Mutating a minibinder against Plasmodium falciparum adenylate kinase isoenzyme 6 homolog

The surface this binder covered on the adenylate kinase isoenzyme 6 homolog from Plasmodium falciparum was mostly helical, with a little strand and loop alongside. Exposed isoleucines, a phenylalanine and a tyrosine lay among glutamates, lysines and neutral polar side chains.

The target sequence: MKRKVPNIIITGVPGSGKSTLCEELKEIINKELLKRNDMEGFEMTHLNLSNIIKDERLYKEFDDELDASIYSEELLNEYLKKKYKLEKGGYIIDFHDINFVKDVDIIDKIFLLTIQTNFLYERLEKRNYTKEKIKNNIECEIFQVIKEDILDHFPNTNILQEIENNDLQQYDNNLSIIKNWVLSYI

The starting minibinder, 87 residues long: GKVDLDKLIIVNEVLVKFYERRGKPSELSDLEQLQIHLKKLKAKYKAGDNRLSADLENFKELLKEAKKAVGDKKVKSGISFMISILN

The predicted pose of the binder on its target:
Amino acid sequence: MKRKVPNIIITGVPGSGKSTLCEELKEIINKELLKRNDMEGFEMTHLNLSNIIKDERLYKEFDDELDASIYSEELLNEYLKKKYKLEKGGYIIDFHDINFVKDVDIIDKIFLLTIQTNFLYERLEKRNYTKEKIKNNIECEIFQVIKEDILDHFPNTNILQEIENNDLQQYDNNLSIIKNWVLSYI
Amino acid sequence: GKVDLDKLIIVNEVLVKFYERRGKPSELSDLEQLQIHLKKLKAKYKAGDNRLSADLENFKELLKEAKKAVGDKKVKSGISFMISILN
């Protein structure tokens, strides 16, 4: 049976704008769902997995020199299964890695935020990332590591849509693209 | 203003690594020569040698040639960033 509200992944390197976009997306979609009589009791929930992993300590080893993106897939999946009902849909999953997904059929669409090197470098500097951490994230973006992981992990390549998120005009357009996709799914 | 050589070195190191794994030998050789040039320029800058302007202009021209030679959009974005730092 098709889920009434989809599960989507919004992914991209740190600094690509995922969390800000996901939080606003949740708000604008939920306002539209309230207008639909057949959607009573349904809503979209933003799952910021970086925060969840950090707050719930979903990593096996403590490394003070690396951020919380070094996580245990086992602990994360056990936490999500206990805390949420992903099979029912309605989740905006916000994370820079998709390899934790064991059941690929639980994900209906993946939006990959891409970003030009100059904007990414500047945003990571504003986060006070070390030069090594900045280099690693620039590398991830230029090598297209996340895209390659998605194509290797998910058998249906049509699940992936890449969207540029370099400036406010693109950001606003991306909100509309994703909102319209979600509403057309329903 | 002030040229940030560390940004140039960081981005160029990523591009060298990209072509070591995936790229064509000519693109790799060009970027490796750029890396050697950048490290020499950084050493001159730290030593207080202010005869950098000709070296930086030559480096900028090498980046423009490299940009024309590469086809990958992500690599082009990295090279464009390096050129903008030199403007």

All the structures and binding effects below were computed, so experiments might tell a different story.

The starting binder met the target mainly through helices 1 and 4. Helix 1 ran from target Tyr121, Glu125 and Lys131 at one end to target Ile142, Phe143 and Glu148 at the other. Helix 4 lay against target Thr117, Asn118 and Tyr121 and also reached the region around target Glu141 and Gln144. Each mutant was built on the running best and compared with it, beginning with this design.

1. Here's what Glu13Tyr, Arg21Val and Lys74Val did together: they lowered predicted affinity sharply. In helix 1, binder Glu13 had formed a salt bridge with target Lys135, and binder Arg21 had rested against target Phe143. In helix 4, binder Lys74 had paired with target Glu141 while lying along Ile142 and Gln144. The mutant could not be placed on the target with confidence, so there were no new contacts to inspect. Losing the charge pairs was a plausible cause, but this mutant could not assign the blame to any one mutation. The starting design remained the running best.

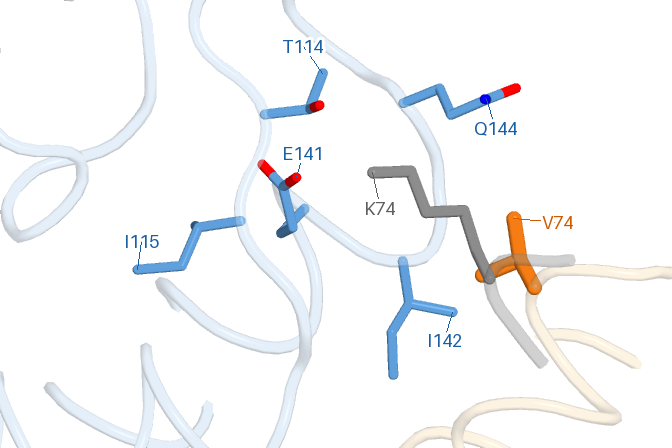
Binder Lys74Val beside target Glu141, Ile142 and Gln144, with the old side chain in gray, the new one in orange and target residues in blue. Only one of the repeated predictions is pictured each time, with dashes for its possible hydrogen bonds; some don't hold up in repeat predictions, and the text doesn't count them.

2. Lys17Arg, Lys74Arg and Gly78Thr appeared to have no net effect on predicted binding. Binder Arg17, in helix 1, kept the salt bridge to target Glu139 but gave up the lysine's contact with Phe143. Binder Arg74 traded the bridge to target Glu141 for hydrogen bonds to Gln144 and the Ile142 backbone. Binder Thr78, in helix 4, hydrogen-bonded to target Thr117, which the glycine had only grazed, and touched Ile142. Elsewhere, the nonpolar contacts around target Ile142 were reshuffled, and binder Arg22 lost its bridge to target Glu148. Gains and losses may have cancelled, and the mutations were not kept.

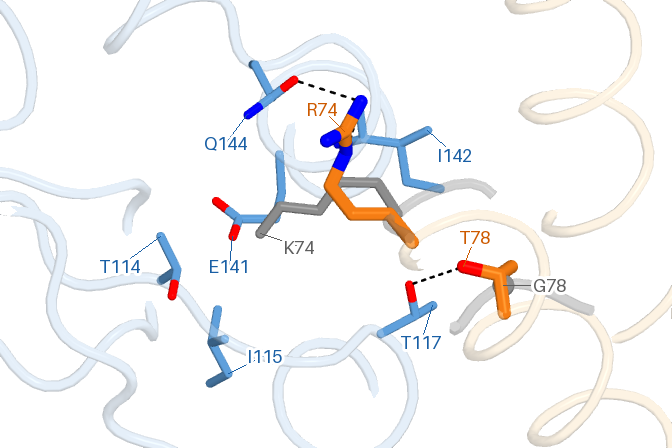
Binder Lys74Arg and Gly78Thr near target Thr117, Glu141, Ile142 and Gln144.

3. Predicted binding verdict, Leu15Trp in the binder: much worse. The helix 1 leucine had sat against target Ile142, a natural pairing of aliphatic side chains. With tryptophan there, no reliable bound arrangement emerged. Since tryptophan is also hydrophobic, size and shape were the likelier problem, with too little room for a rigid indole. Leucine stayed.

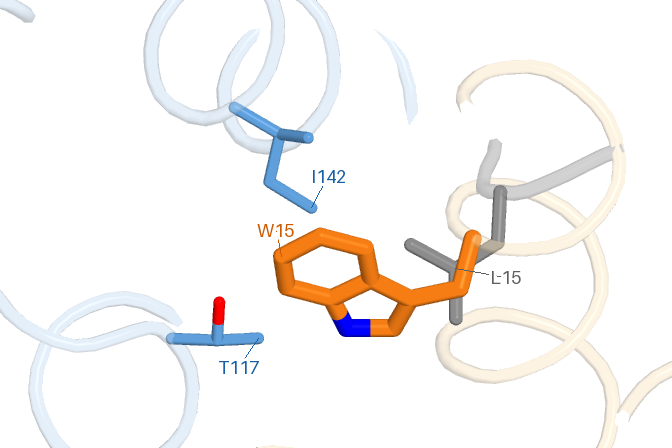
Binder Leu15Trp with target Thr117 and Ile142.

4. Here's what Lys7Leu, Val14Tyr and Phe18Tyr did: they cut modelled affinity severely. Along helix 1, binder Lys7 had leaned on target Tyr121 and bridged to Glu125, binder Val14 had fitted against target Glu139 and Ile142, and binder Phe18 had met target Phe143. The mutant complex was too uncertain to interpret. Leucine cannot make a salt bridge, and a tyrosine in place of a small valine could have crowded the interface, but neither effect was isolated. The set was discarded.

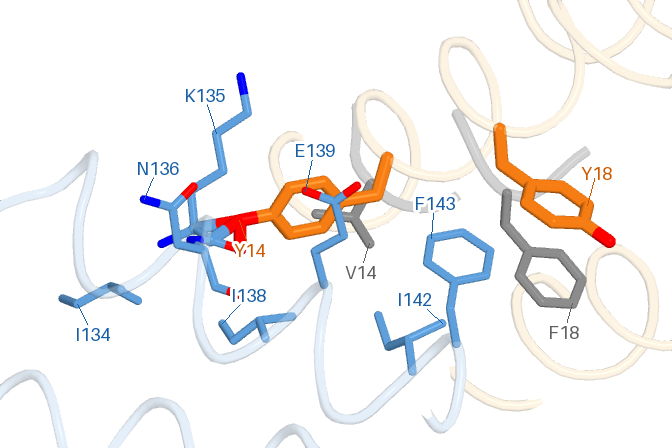
Binder Val14Tyr and Phe18Tyr facing target Lys135, Ile138, Glu139, Ile142 and Phe143.

5. Lys7Arg appeared to leave computed binding where it was. The binder's arginine did the same jobs as the lysine, lying against target Tyr121 and pairing with Glu125, while binder Phe18 picked up a contact with target Ile142. Lysine and arginine both offer an aliphatic stem with a positive tip, which probably made them interchangeable here. The running best did not change.

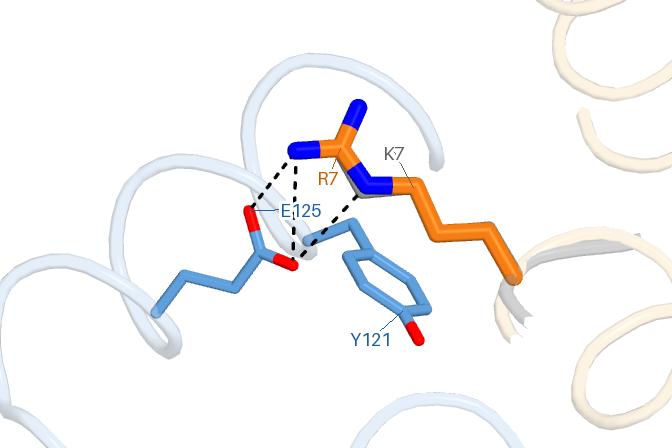
Binder Lys7Arg next to target Tyr121 and Glu125.

6. Predicted binding verdict, Glu13Tyr alone: greatly worsened. Binder Glu13 had paired with target Lys135, and the tyrosine version gave no trustworthy complex. A lysine-bearing part of the target should suit a carboxylate, so the lost charge, the added bulk or both may have mattered. This mutation was enough to produce a drop like that of mutant 1, although that said nothing about its companions there. Glutamate stayed.

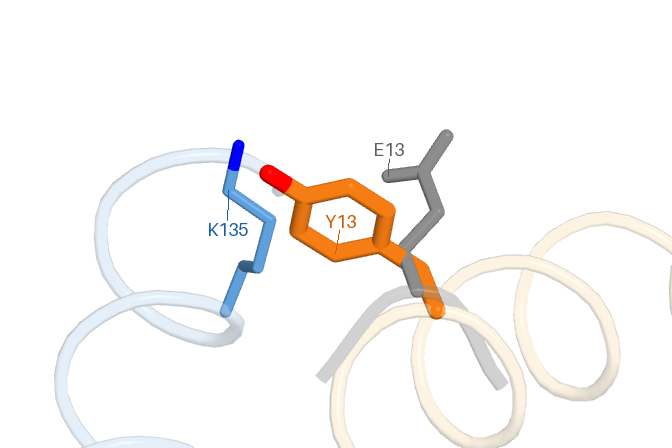
Binder Glu13Tyr opposite target Lys135.

7. Here's what Asp6Gln did to this binder: it left predicted affinity about the same. Binder Asp6, near the start of helix 1, had both touched target Lys131 and formed a salt bridge with it. Glutamine kept the touch without the charge pairing, and binder Phe18 again reached target Ile142. This bridge seemed dispensable, perhaps because ion pairs at an interface's rim are screened by water. The mutation was not carried forward.

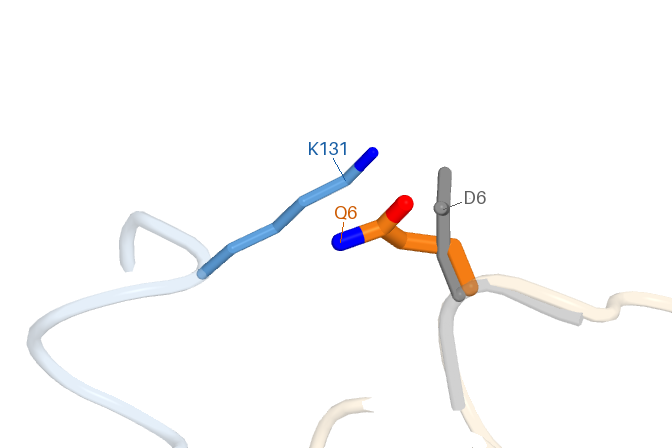
Binder Asp6Gln beside target Lys131.

8. Ile10Leu, Arg22Phe and Lys74Arg appeared to impair predicted binding badly. In helix 1, binder Ile10 had nestled among target Tyr121, Lys131 and Lys135, and binder Arg22 had bridged to target Glu148. Binder Lys74 had held target Glu141. No dependable placement was found for the mutant. Arg74 had been tolerated in mutant 2, albeit in different company, so suspicion leaned toward the altered branching at position 10 or the aromatic ring at 22. None of the three was kept.

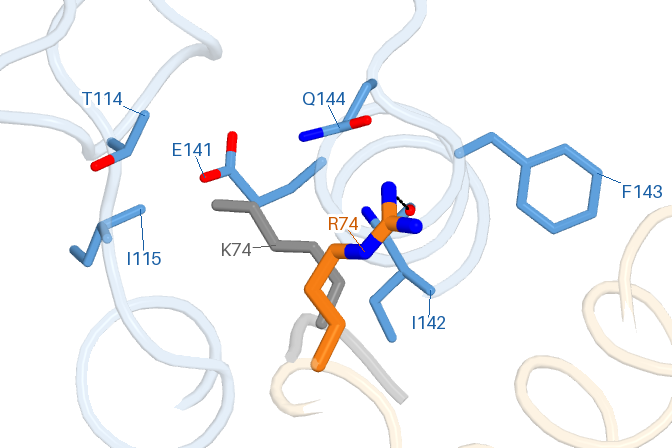
Binder Lys74Arg among target Thr114, Glu141, Ile142 and Gln144.

9. Computed binding verdict, Ser77Asn: steady. Binder Ser77, in helix 4, had hydrogen-bonded to both the side chain and the backbone of target Thr117. Asparagine merely brushed target Gln116 and Thr117, and the bridge from binder Arg22 to target Glu148 also disappeared. The contacts did not explain why these losses cost so little. Serine remained in the running best.

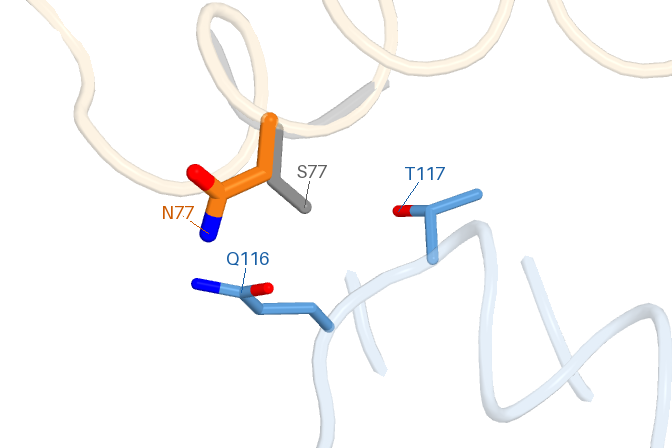
Binder Ser77Asn with target Gln116 and Thr117.

10. Here's what Arg21Val did on its own: it raised predicted affinity. Binder Val21 lay against target Phe143 just as the arginine had, so no new partner accounted for the gain. A compact nonpolar side chain may have covered the ring at less cost in flexibility, at least with these neighbours. The mutation had also been part of mutant 1, a reminder that a poor combination can conceal a useful change. This became the running best.

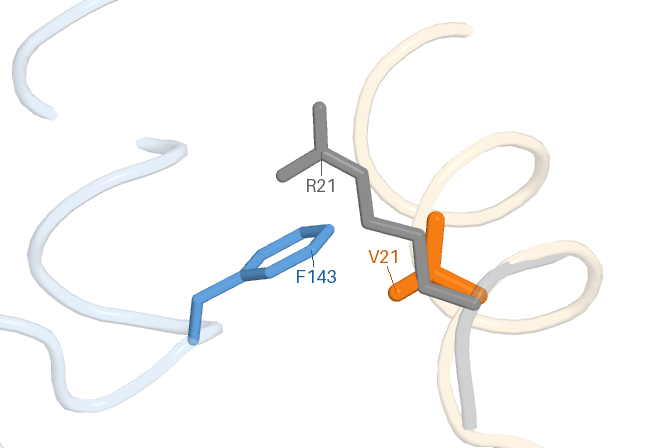
Binder Arg21Val next to target Phe143.

11. Val14Ile, Phe18Tyr and Lys74Tyr appeared to weaken modelled binding. Binder Ile14 kept the valine's contacts with target Ile138, Glu139 and Ile142 and added Lys135, while binder Tyr18 stayed on target Phe143. Binder Tyr74 still lay along target Ile142 and Gln144, but made a hydrogen bond to Glu162 in place of the salt bridge to Glu141. Farther away, binder Ile10 came off target Tyr121, and binder Asp6 no longer pressed against target Lys131. The lost bridge or a nudge to helix 1 could have outweighed the added contacts. The set was dropped.

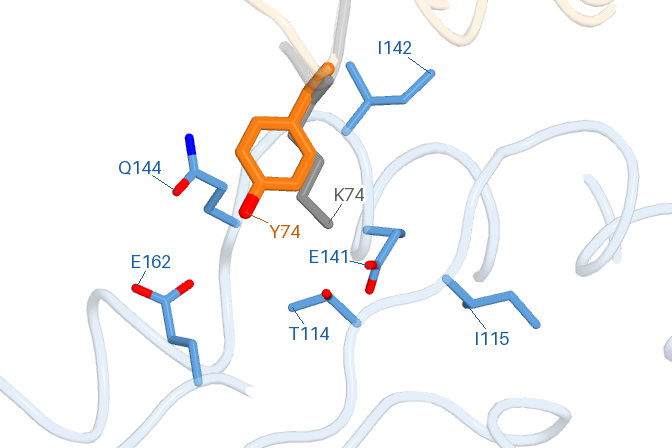
Binder Lys74Tyr near target Glu141, Ile142, Gln144 and Glu162.

12. Predicted binding verdict, Asp72Asn: essentially unchanged. Binder Asp72, in the loop before helix 4, had only skimmed target Gln144, and asparagine made no lasting contact. Elsewhere, binder Asp4 no longer sat near the like charge of target Glu125, while binder Asp6 and Ile10 lost their packing against target Lys131 and Tyr121, respectively. So marginal a position probably had little to contribute, and the mutation was not adopted.

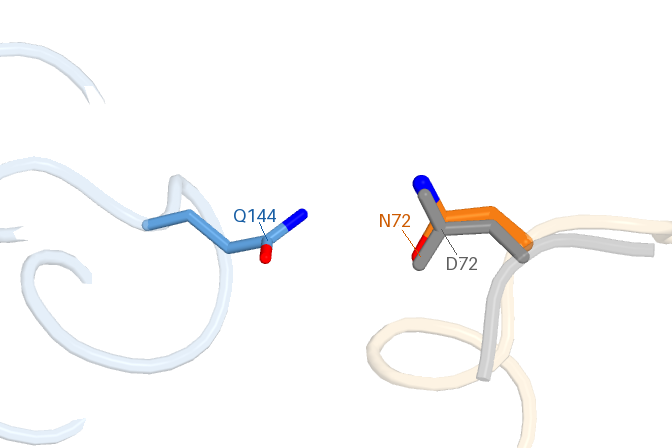
Binder Asp72Asn beside target Gln144.

13. Here's what Lys7Arg, Phe18Trp and Val21Arg did together: they increased computed affinity. Binder Arg7 kept target Tyr121 and Glu125 as partners, and binder Trp18 and the restored Arg21 both lay on target Phe143. Binder Glu13 and Lys74 gained packing against target Lys135 and Thr114, respectively, although binder Leu15 left target Ile142. A broader aromatic face at position 18 was a tempting explanation, since Arg7 had been neutral alone and Val21 had earlier beaten arginine. Trp18 was never tested separately, however, so the credit belonged to the combination, which became the running best.

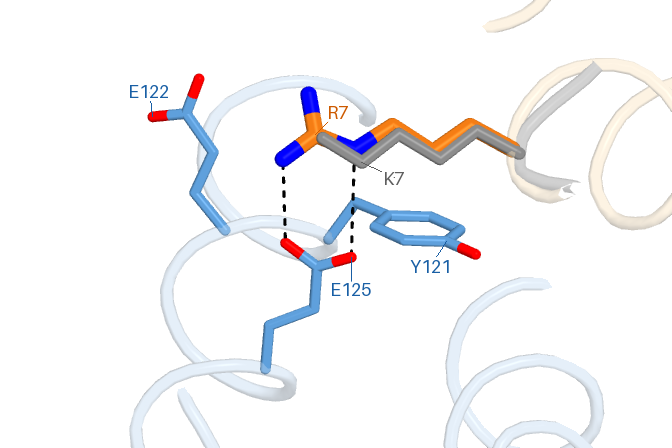
Binder Lys7Arg with target Tyr121, Glu122 and Glu125.

14. Leu52Lys, Glu65Lys and Lys73Glu appeared to improve predicted binding slightly. Binder positions 52, in a loop, and 65, in helix 3, had no persistent target contact before or after. Binder Lys73, in helix 4, had formed a salt bridge with target Glu164, whereas the glutamate found no partner. The contacts therefore did not explain the small gain, which might have come from the binder's own fold or charge distribution. All three mutations were carried forward.

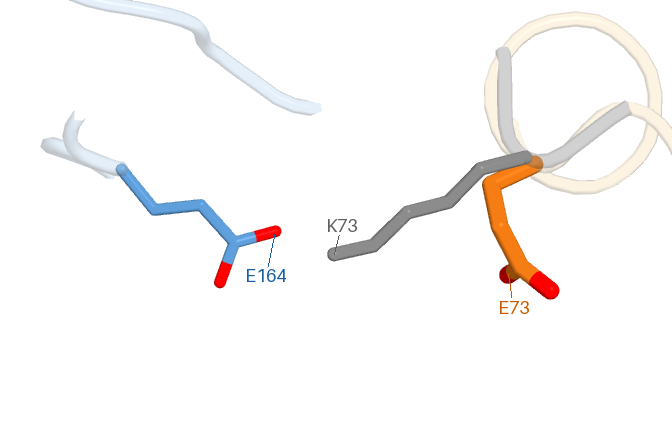
Binder Lys73Glu near target Glu164.

15. Modelled binding verdict, Val14Arg, Trp18Asn and Lys74Arg: far worse. Binder Val14 had been surrounded by target Ile138, Glu139, Ile142 and Phe143, binder Trp18 had covered target Phe143, and binder Lys74 had bridged to target Glu141. The mutant had no convincing bound position. Putting a long charged side chain into a largely hydrophobic patch while replacing the nearby aromatic with a small amide probably disrupted the centre of the interface, though the individual effects were not separated. The running best stood.

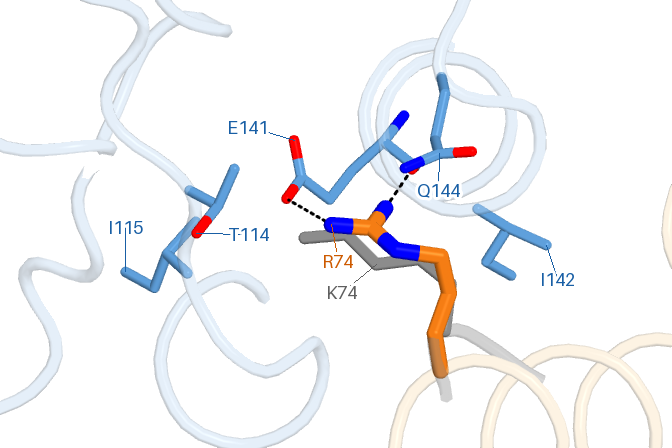
Binder Lys74Arg facing target Thr114, Glu141, Ile142 and Gln144.

16. Here's what Asp72Asn did on this newer background: it kept predicted affinity about level. The binder's aspartate had been in faint contact with target Gln144, and the asparagine was similarly tenuous against Ile142 and Gln144. Binder Ser77 gained a hydrogen bond and packing with target Gln116, while binder Arg21 slipped off target Phe143. Once again the charge on this loop residue seemed unimportant, and aspartate stayed.

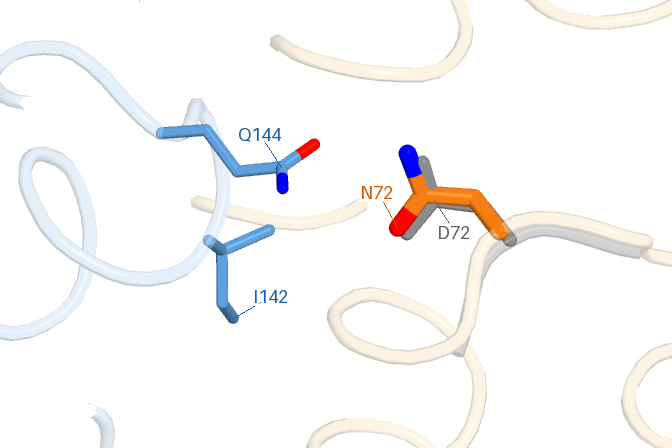
Binder Asp72Asn with target Ile142 and Gln144.

17. Leu28Gln appeared to improve predicted binding to the target. Neither leucine nor glutamine at this helix 2 position made steady contact with the target, so the effect was presumably indirect. Binder Leu15 regained target Ile142, and binder Arg22 settled against target Phe143 and hydrogen-bonded to its backbone. Meanwhile, binder Val11 lost touch with target Thr117, as did binder Val14 with target Phe143. The change in helix 2 may have adjusted how helix 1 was seated. The mutation was kept.

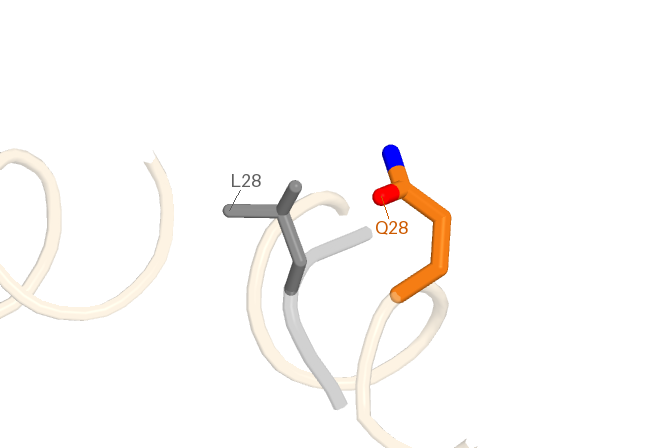
Binder Leu28Gln, with the old binder laid onto the new pose and no target residue close enough to be drawn.

Mutant 17 was the best design overall, with a confidently modelled interface and far better predicted binding than the start. It carried Lys7Arg, Phe18Trp, Leu28Gln, Leu52Lys, Glu65Lys and Lys73Glu, with position 21 back at its original arginine.

The final sequence: GKVDLDRLIIVNEVLVKWYERRGKPSEQSDLEQLQIHLKKLKAKYKAGDNRKSADLENFKELLKKAKKAVGDEKVKSGISFMISILN

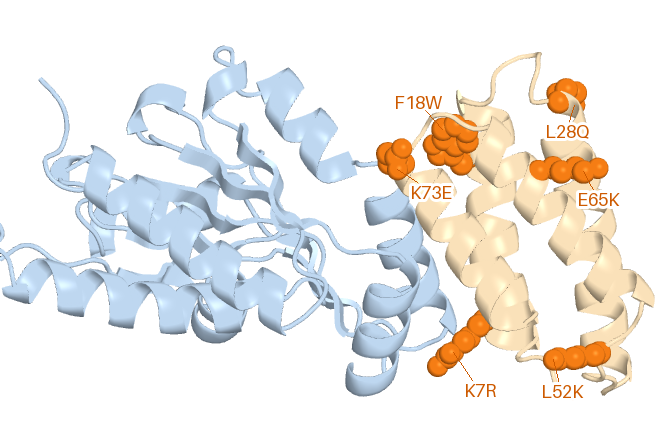
The whole final complex, with the target in pale blue, the binder in pale orange and the side chains that differ from the start as orange spheres.

What the predictions favored was a closely fitted nonpolar cover for target Ile138, Ile142 and Phe143. On the binder, that meant modest aliphatic side chains at 14 and 15, an aromatic at 18, and a residue at 21 that could lie against the target's phenylalanine: valine did better beside Phe18, while arginine served beside Trp18. Binder Ile10, Val11 and Phe81 covered target Tyr121, although none was tested alone.

Around that centre, the favored designs matched the target's charges. Binder Glu13 opposite target Lys135 had the clearest single-mutation support. Lysine or arginine at binder position 7 faced target Glu125, and binder Lys17, Arg22 and Lys74 met target Glu139, Glu148 and Glu141, respectively. The charges at binder positions 6 and 72 and the hydrogen bonds of Ser77 looked more negotiable, and positions outside the interface, such as 28, offered gains too. The predictions argued against tryptophan at binder position 15 and tyrosine at 13. From combined mutations only, they also cautioned against enlarging Val14, putting a small polar residue at 18, or removing the positive charge at 74.